The surface our binder covers is on an Asp23 family protein: the edge of a beta strand, the side of a neighbouring helix, and the loops beside them. Nothing here has been assayed; the structures and all effects on binding are a model's predictions.

Here is the target: MSNIDTSSGNIMIEDQVIVGYVTEEVQKIEGVSRMLSSISDSFSKNILGRDSGMNGVRITRDGNNITINIHIIVYYGINIPKISYEIQGAVKQTVEEYTGLTVDAVNIGIEGIDREK

And here is our starting minibinder, 92 residues long: DEIIISIKELAEEFGGELSEEEVAEEIDKHEYKIYEKLKEKYGSAEFVYPSKNGKVKMFRIKLEKKSKKEKKKLKKKIIKDLIEMLKEEKKQ

Here is the predicted structure of the unmutated complex.
């Protein structure tokens, strides 16, 4: 009983870990061509020196609650509302399962259409 | 700079003839045509699918720097174009 449950913010899961889970789930969904950063590629490479933490995923935190923003390019002909729903469900489930955080929202931005499959 | 147009704003411009959900459904039926036309005419387009409290769609159009007055004028033009696109597709 005296053990401290500190899910309220004393033990922080790094955004890179969460981005990794999100990226893996999104890449499993058929119809996704690639993920894009909402920040320019030049800015990301100049500041971070690596791409793994900014692959079209941005995390916003409020304590134990997070919002996940995902920016993707999809192949032409895909049912976009359906694929968006699938991504939202898979990401929410996986992130909550592995991190114990509460995912308030998963927002999908379709930033492009890839016509070459 | 960017212009954001919500489904709520589009529904208001229909004067109550269509609900937000009905406007969203019409956009989804013609998503590729609307996306391509927006990108062709304005240079960019993003469809946003937020998950909280249902499916609310927004359009995000990136711009070169423009004054607040120029952005407001352009936003009205884009809304008008979207309404015309939707009306044309409904006639089918």
């Amino acid at each position: 009983m005296s053990n401290i449950d500190t899910s309220s913010g004393n033990i922080m899961i790094e955004d890179q870990v969460i981005v990794g889970y999100v990226t893996e789930e999104v890449q499993k969904i058929e119809g996704v061509s690639r993920m894009l950063s909402s920040i320019s590629d030049s800015f990301s490479k100049n500041i971070l020196g690596r791409d793994s933490g900014m692959n079209g995923v941005r995390i916003t935190r409020d304590g134990n609650n997070i919002t996940i923003n995902i920016h993707i390019i999809v192949y032409y002909g895909i049912n976009i509302p359906k694929i968006s729903y699938e991504i939202q469900g898979a990401v929410k489930q996986t992130v909550e399962e592995y991190t114990g955080l509460t995912v308030d929202a998963v927002n999908i931005g379709i930033e492009g259409i890839d016509r070459e499959k | 700079d960017e212009i954001i147009i919500s489904i709520k704003e589009l529904a208001e411009e229909f004067g109550g003839e269509l609900s937000e959900e009905e406007v969203a459904e019409e956009i989804d039926k013609h998503e590729y045509k609307i996306y391509e036309k927006l990108k062709e005419k304005y240079g960019s387009a993003e469809f946003v699918y937020p998950s909280k409290n249902g499916k609310v769609k927004m359009f995000r159009i990136k711009l070169e720097k423009k004054s607040k007055k120029e952005k407001k004028k352009l936003k009205k033009k884009i809304i008008k174009d979207l309404i015309e696109m939707l009306k044309e597709e409904k006639k089918q």

Every target residue we meet is numbered 71 or higher; lower numbers belong to the binder. The binder's second strand pairs with target I108 and I110, the following loop reaches V106, and its second helix lies across Y76, I80 and I113. Each step starts from the best design so far, which we call the baseline.

Adding Y32N, K39I and S51D to the binder should make binding much weaker. Binder Y32 lies against target Y76, I80 and I113, S51 hydrogen-bonds to the backbone of V106, and K39 has no lasting partner. The variant cannot be placed reliably, so we cannot tell which change matters.

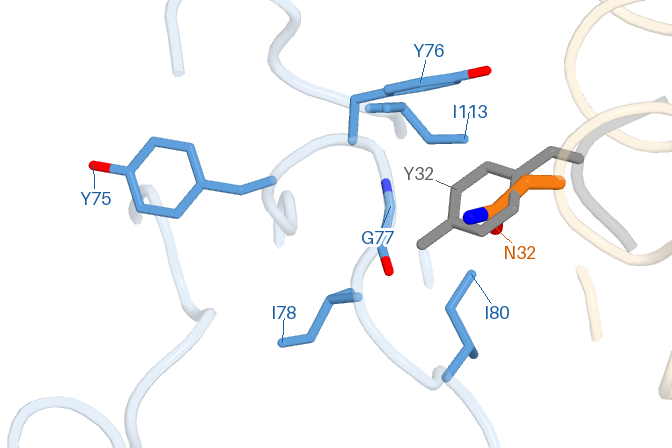
Y32N near target Y76, G77, I80 and I113, with the old side chain gray, the new one orange and target residues blue. The close-ups each come from a single predicted structure, whose polar contacts are dashed; the text follows the consensus of the predictions, so the two can differ.

For E31G, Y32N and F59I, the predicted call is better. In the binder's helix, G31 gives up target I80, as does the smaller N32, which still touches Y76 and I113 and bonds to G77's backbone. Position 59, in the third strand, stays off the interface. Elsewhere, binder E36 reaches Y76, and the backbones of P50 and S51 gain bonds to Q88 and V106. Perhaps a slimmer helix lets the binder settle closer. All three changes enter the baseline.

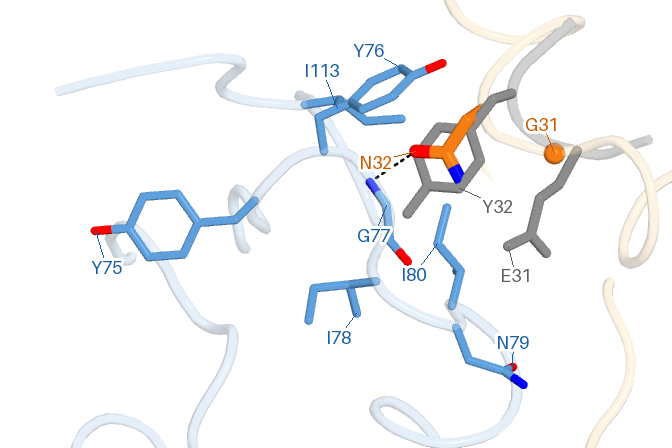
Y32N and E31G beside target Y76, G77, I80 and I113.

Variant E46Y, Y49V, S51F shows a large predicted loss in affinity. Binder Y49 normally spans target I80, P81, S84 and I110, a reach valine probably lacks, while rings replace the hydrogen-bonding side chains of E46 and S51. No dependable arrangement emerges.

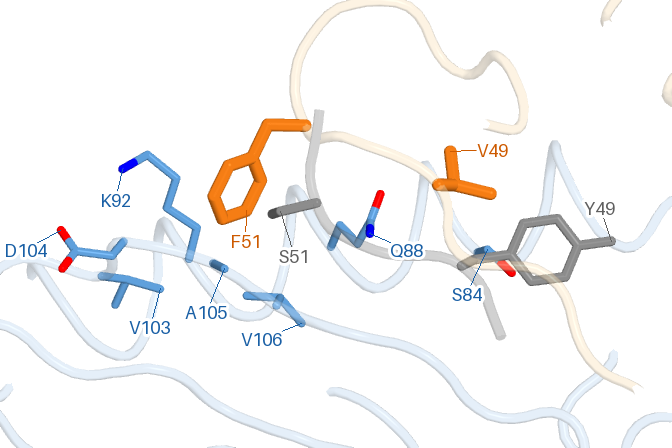
Y49V and S51F with target S84, Q88, A105 and V106.

For binding, E46K, P50V and G54D together are expected to be very detrimental. In the baseline, strand residue E46 bonds to target H71; in the loop, P50's backbone bonds to Q88 and G54 grazes P81. The new contacts are uncertain, though replacing proline and glycine could reshape that loop.

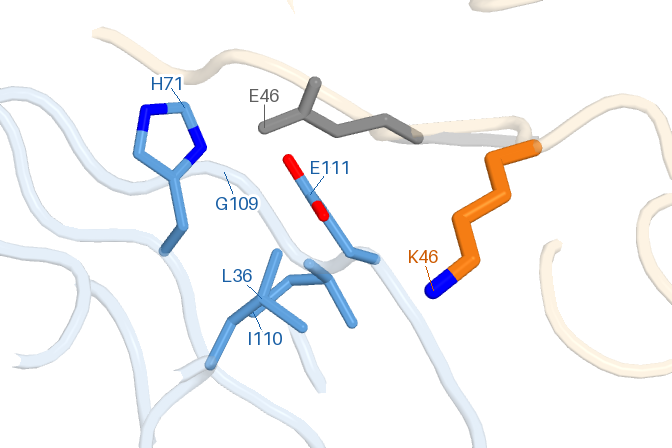
E46K, overlaid on the baseline pose, near target H71 and E111.

Consider A45F, V48N and Y49N. Relative to the baseline, modelled affinity is sharply lowered. Binder A45 and V48 only brush the target strand, whereas Y49 covers largely hydrophobic surface. Asparagine plausibly suits neither that surface nor a strand, but we have no trustworthy structure to check.

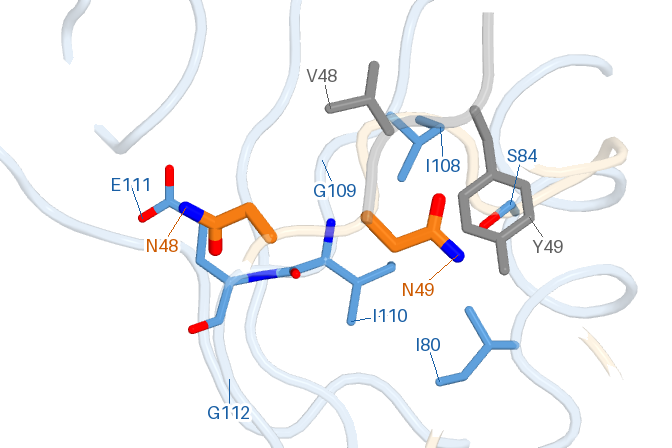
Y49N and V48N, overlaid on the baseline pose, near target I80, I108 and I110.

Benchmarked against the baseline, the D28E, F47H, Y49H variant ranks far lower for predicted binding. Binder D28 rests on target P81, while F47 and Y49 pair backbones with I110 and I108. The variant's placement is unresolved; histidine keeps a ring, but may be too polar here.

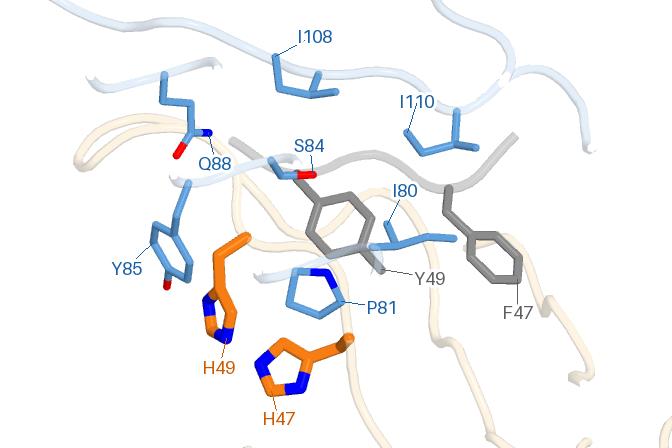
Y49H and F47H among target I80, P81, I108 and I110.

Adding Y35L, E36K and E46R should weaken binding. In the binder's helix, L35 trades tyrosine's bond to the target E111 backbone for contact with I110, and binder K39 takes over that bond. K36 turns a salt bridge with target R115 into a meeting of positive charges. R46 gains a salt bridge to E111 but stops bonding to H71, while binder K62 loses its own bridge to E111. The rearranged charges are a likely cost.

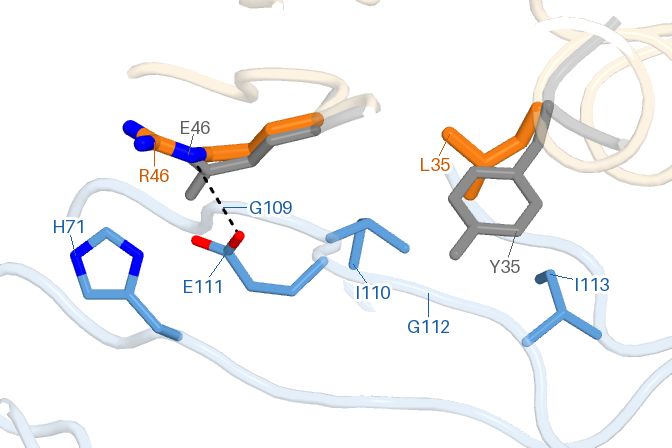
E46R and Y35L facing target H71, I110, E111 and I113.

On N32S, E46S and P50H, the computed call is much worse. Binder S32 keeps Y76 and G77 but loses I113. S46 bonds to E111 instead of H71 and leaves G109 and I110. In the loop, backbone bonds from positions 50 and 51 to target Q88 and N107 disappear. These scattered losses may add up.

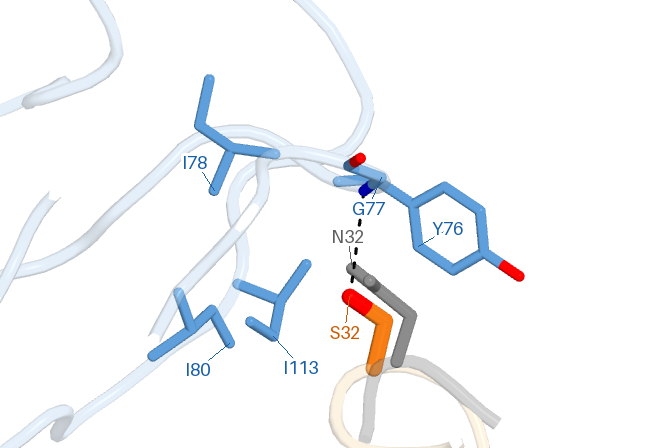
N32S beside target Y76, G77 and I113.

Variant Y35D, F47L, Y49M gives a steep loss in modelled affinity. It removes the binder's ring against target G112 and I113, and both rings on the pairing strand. Aspartate may be costly beside hydrophobic I113, although the new geometry is unclear.

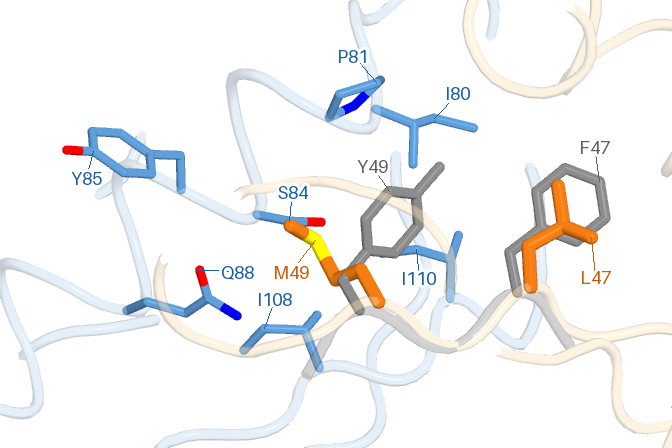
Y49M and F47L, overlaid on the baseline pose, near target I80, P81 and I110.

For predicted binding, the step to Y35I, E36W and V48P is strongly detrimental. Binder I35 contacts target I110, G112 and I113. W36 also finds I113, but abandons Y76 and the R115 salt bridge. P48 skims the target strand as valine does, yet proline lacks a backbone NH and could distort the binder's sheet. Nearby, binder S51 loses a bond to V106.

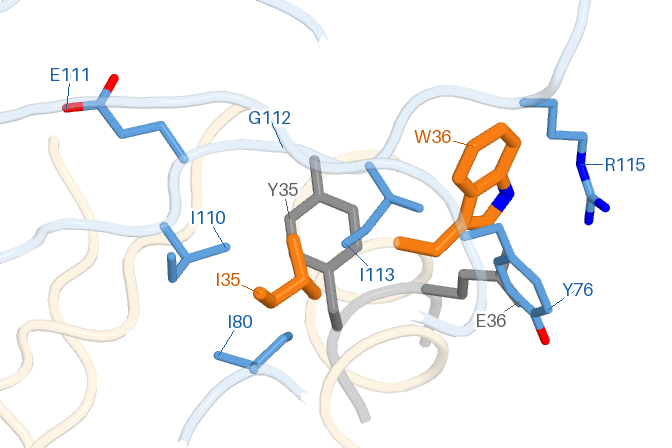
Y35I and E36W with target Y76, I110, I113 and R115.

Now consider E46M, Y49M and S51N. Expected affinity falls far below the baseline's, with no convincing placement. Methionine cannot reproduce binder E46's bond to target H71 or Y49's flat face, and asparagine may fit poorly where S51 meets A105 and V106.

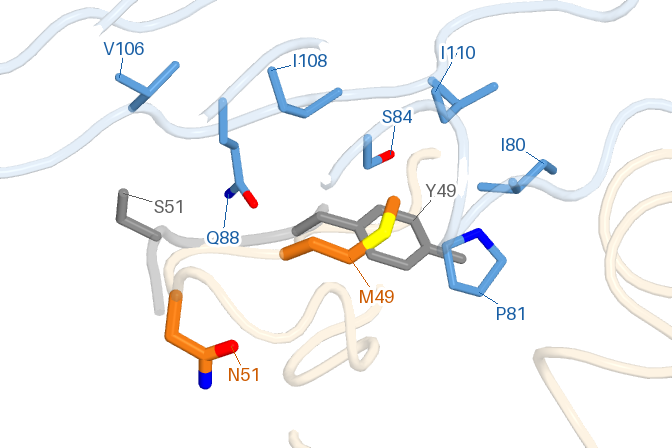
Y49M and S51N near target I80, S84, V106 and I108.

Set against the baseline, F47L, Y49A and K62R rank far lower for computed binding. Alanine strips away the Y49 ring lying against the target helix, while arginine keeps the charge that binder K62 offers E111. That makes the lost rings likelier suspects, though the new contacts are unknown.

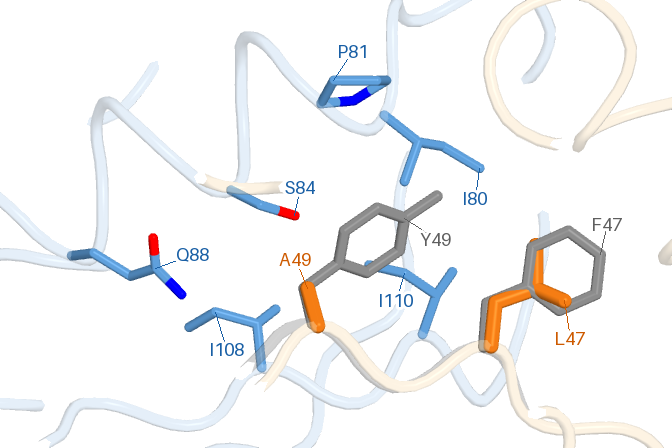
Y49A and F47L opposite target I80, P81, S84 and I110.

Introducing Y35T, Y49S and K62R should make binding far weaker. Small polar side chains replace the tyrosines covering target I113 and I80, and E111's salt-bridge partner changes again. Lost packing is a reasonable guess, but the complex is too uncertain to inspect.

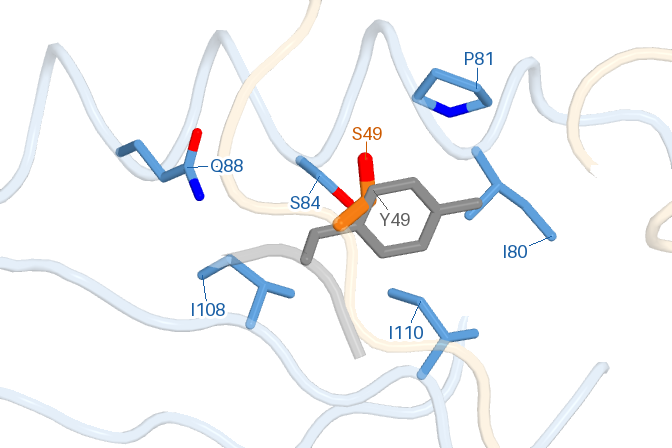
Y49S, overlaid on the baseline pose, near target I80, P81 and S84.

With V48L, S51L and R60S, the prediction is much worse. Binder V48 and R60 make only glancing contact, the latter with target H71. S51 is more engaged, and leucine has no hydroxyl to offer V106's backbone. That may matter, but no reliable pose confirms it.

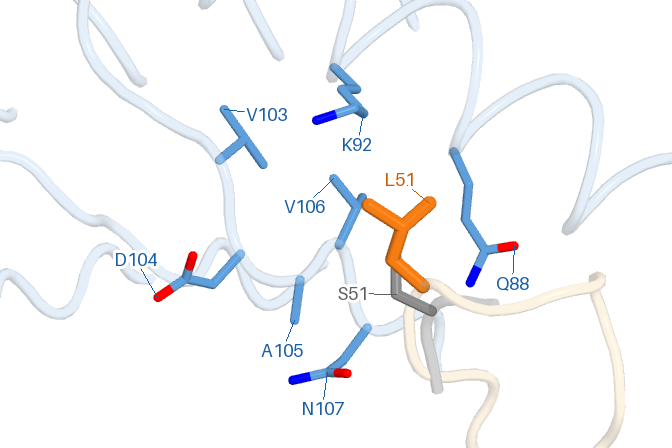
S51L beside target A105, V106 and N107.

Variant E46K, P50N, R60Y brings a large computed loss in affinity, and its position is in doubt. Two binder neighbours of target H71 change, along with the proline whose backbone bonds to Q88. Lysine might seem a natural partner for target E111, but any attraction appears insufficient here.

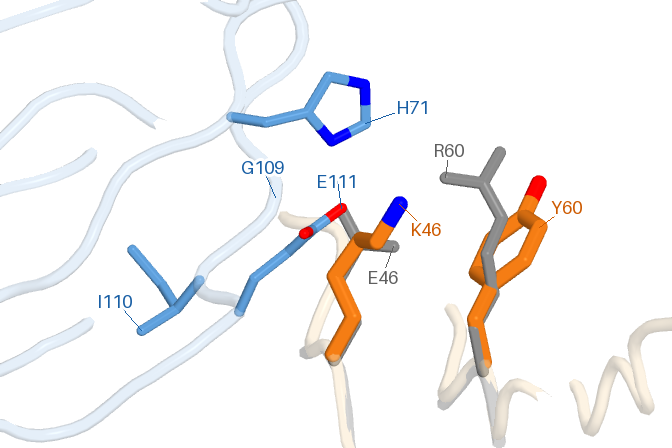
E46K and R60Y, overlaid on the baseline pose, near target H71 and E111.

For binding, I5V, E9D and Y35L are predicted to be highly beneficial. Positions 5 and 9, in the binder's first strand and helix, have no steady target contact before or after. L35 keeps G112 and I113 and adds I110, binder K39 takes over the bond to E111's backbone, and E36 gains I113. Leucine plausibly suits the two isoleucines. It makes the same contacts alongside E36K and E46R, suggesting those changes caused that earlier loss, although no step isolates it. These three changes join the baseline.

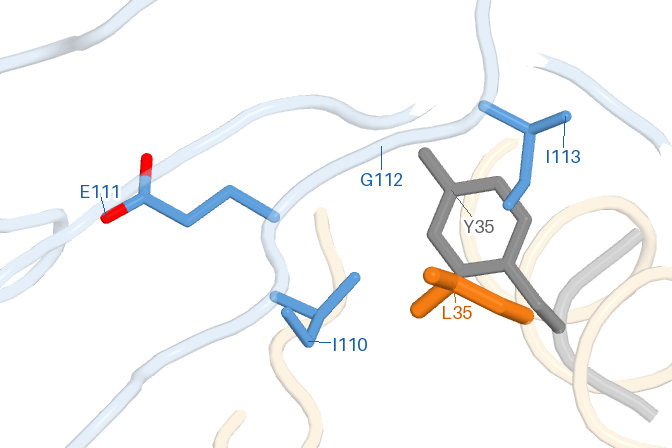
Y35L against target I110, E111, G112 and I113.

Consider V23A, D28N and S51D. Relative to the new baseline, predicted affinity is greatly lowered. In the binder's helix, position 23 stays clear of the target and N28 still rests on P81. D51 keeps its backbone bond to N107, but loses the packing against A105 and V106 and the bond to V106's backbone. Charged aspartate cannot donate a hydrogen bond as serine does, making it the likeliest cause.

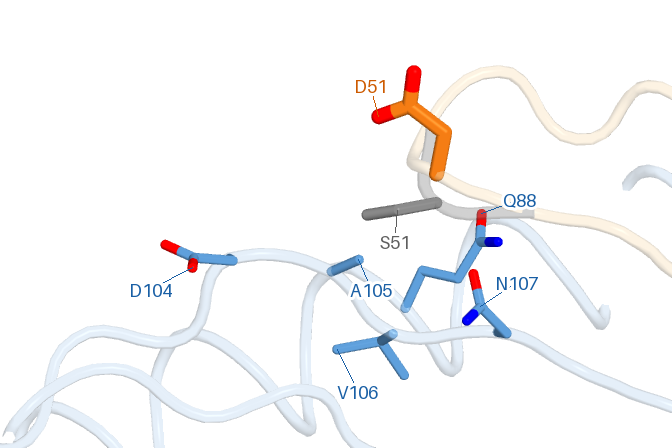
S51D next to target A105, V106 and N107.

Our best design therefore carries I5V, E9D, E31G, Y32N, Y35L and F59I, and is predicted to bind far better than the start.

Here is its sequence: DEIIVSIKDLAEEFGGELSEEEVAEEIDKHGNKILEKLKEKYGSAEFVYPSKNGKVKMIRIKLEKKSKKEKKKLKKKIIKDLIEMLKEEKKQ

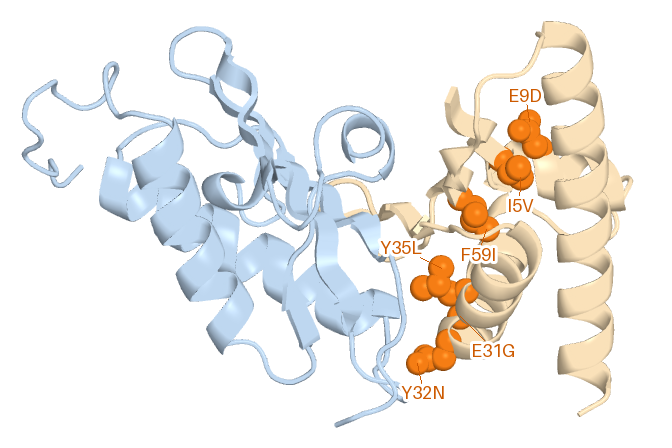
The final complex, with the target pale blue, the binder pale orange and side chains that differ from the start as orange spheres.

So what does this target want? Since changes always come in groups, each preference is an inference. The predictions favor a binder strand pairing through F47 and Y49 with target I110 and I108, with the tyrosine ring against the target helix; every variant replacing Y49 fares far worse. Around it, they favor glutamate at 46 for H71, proline at 50, and a small hydrogen-bond donor, serine, at 51 for V106.

On the binder's helix, they favor a compact polar asparagine at 32, a hydrophobic leucine at 35 against target I110 and I113, an acid at 36 facing R115, and lysine at 39 for E111's backbone. They argue against a positive charge opposite R115, proline within the pairing strand, bulk or charge at 51, and giving up the tyrosine at 49.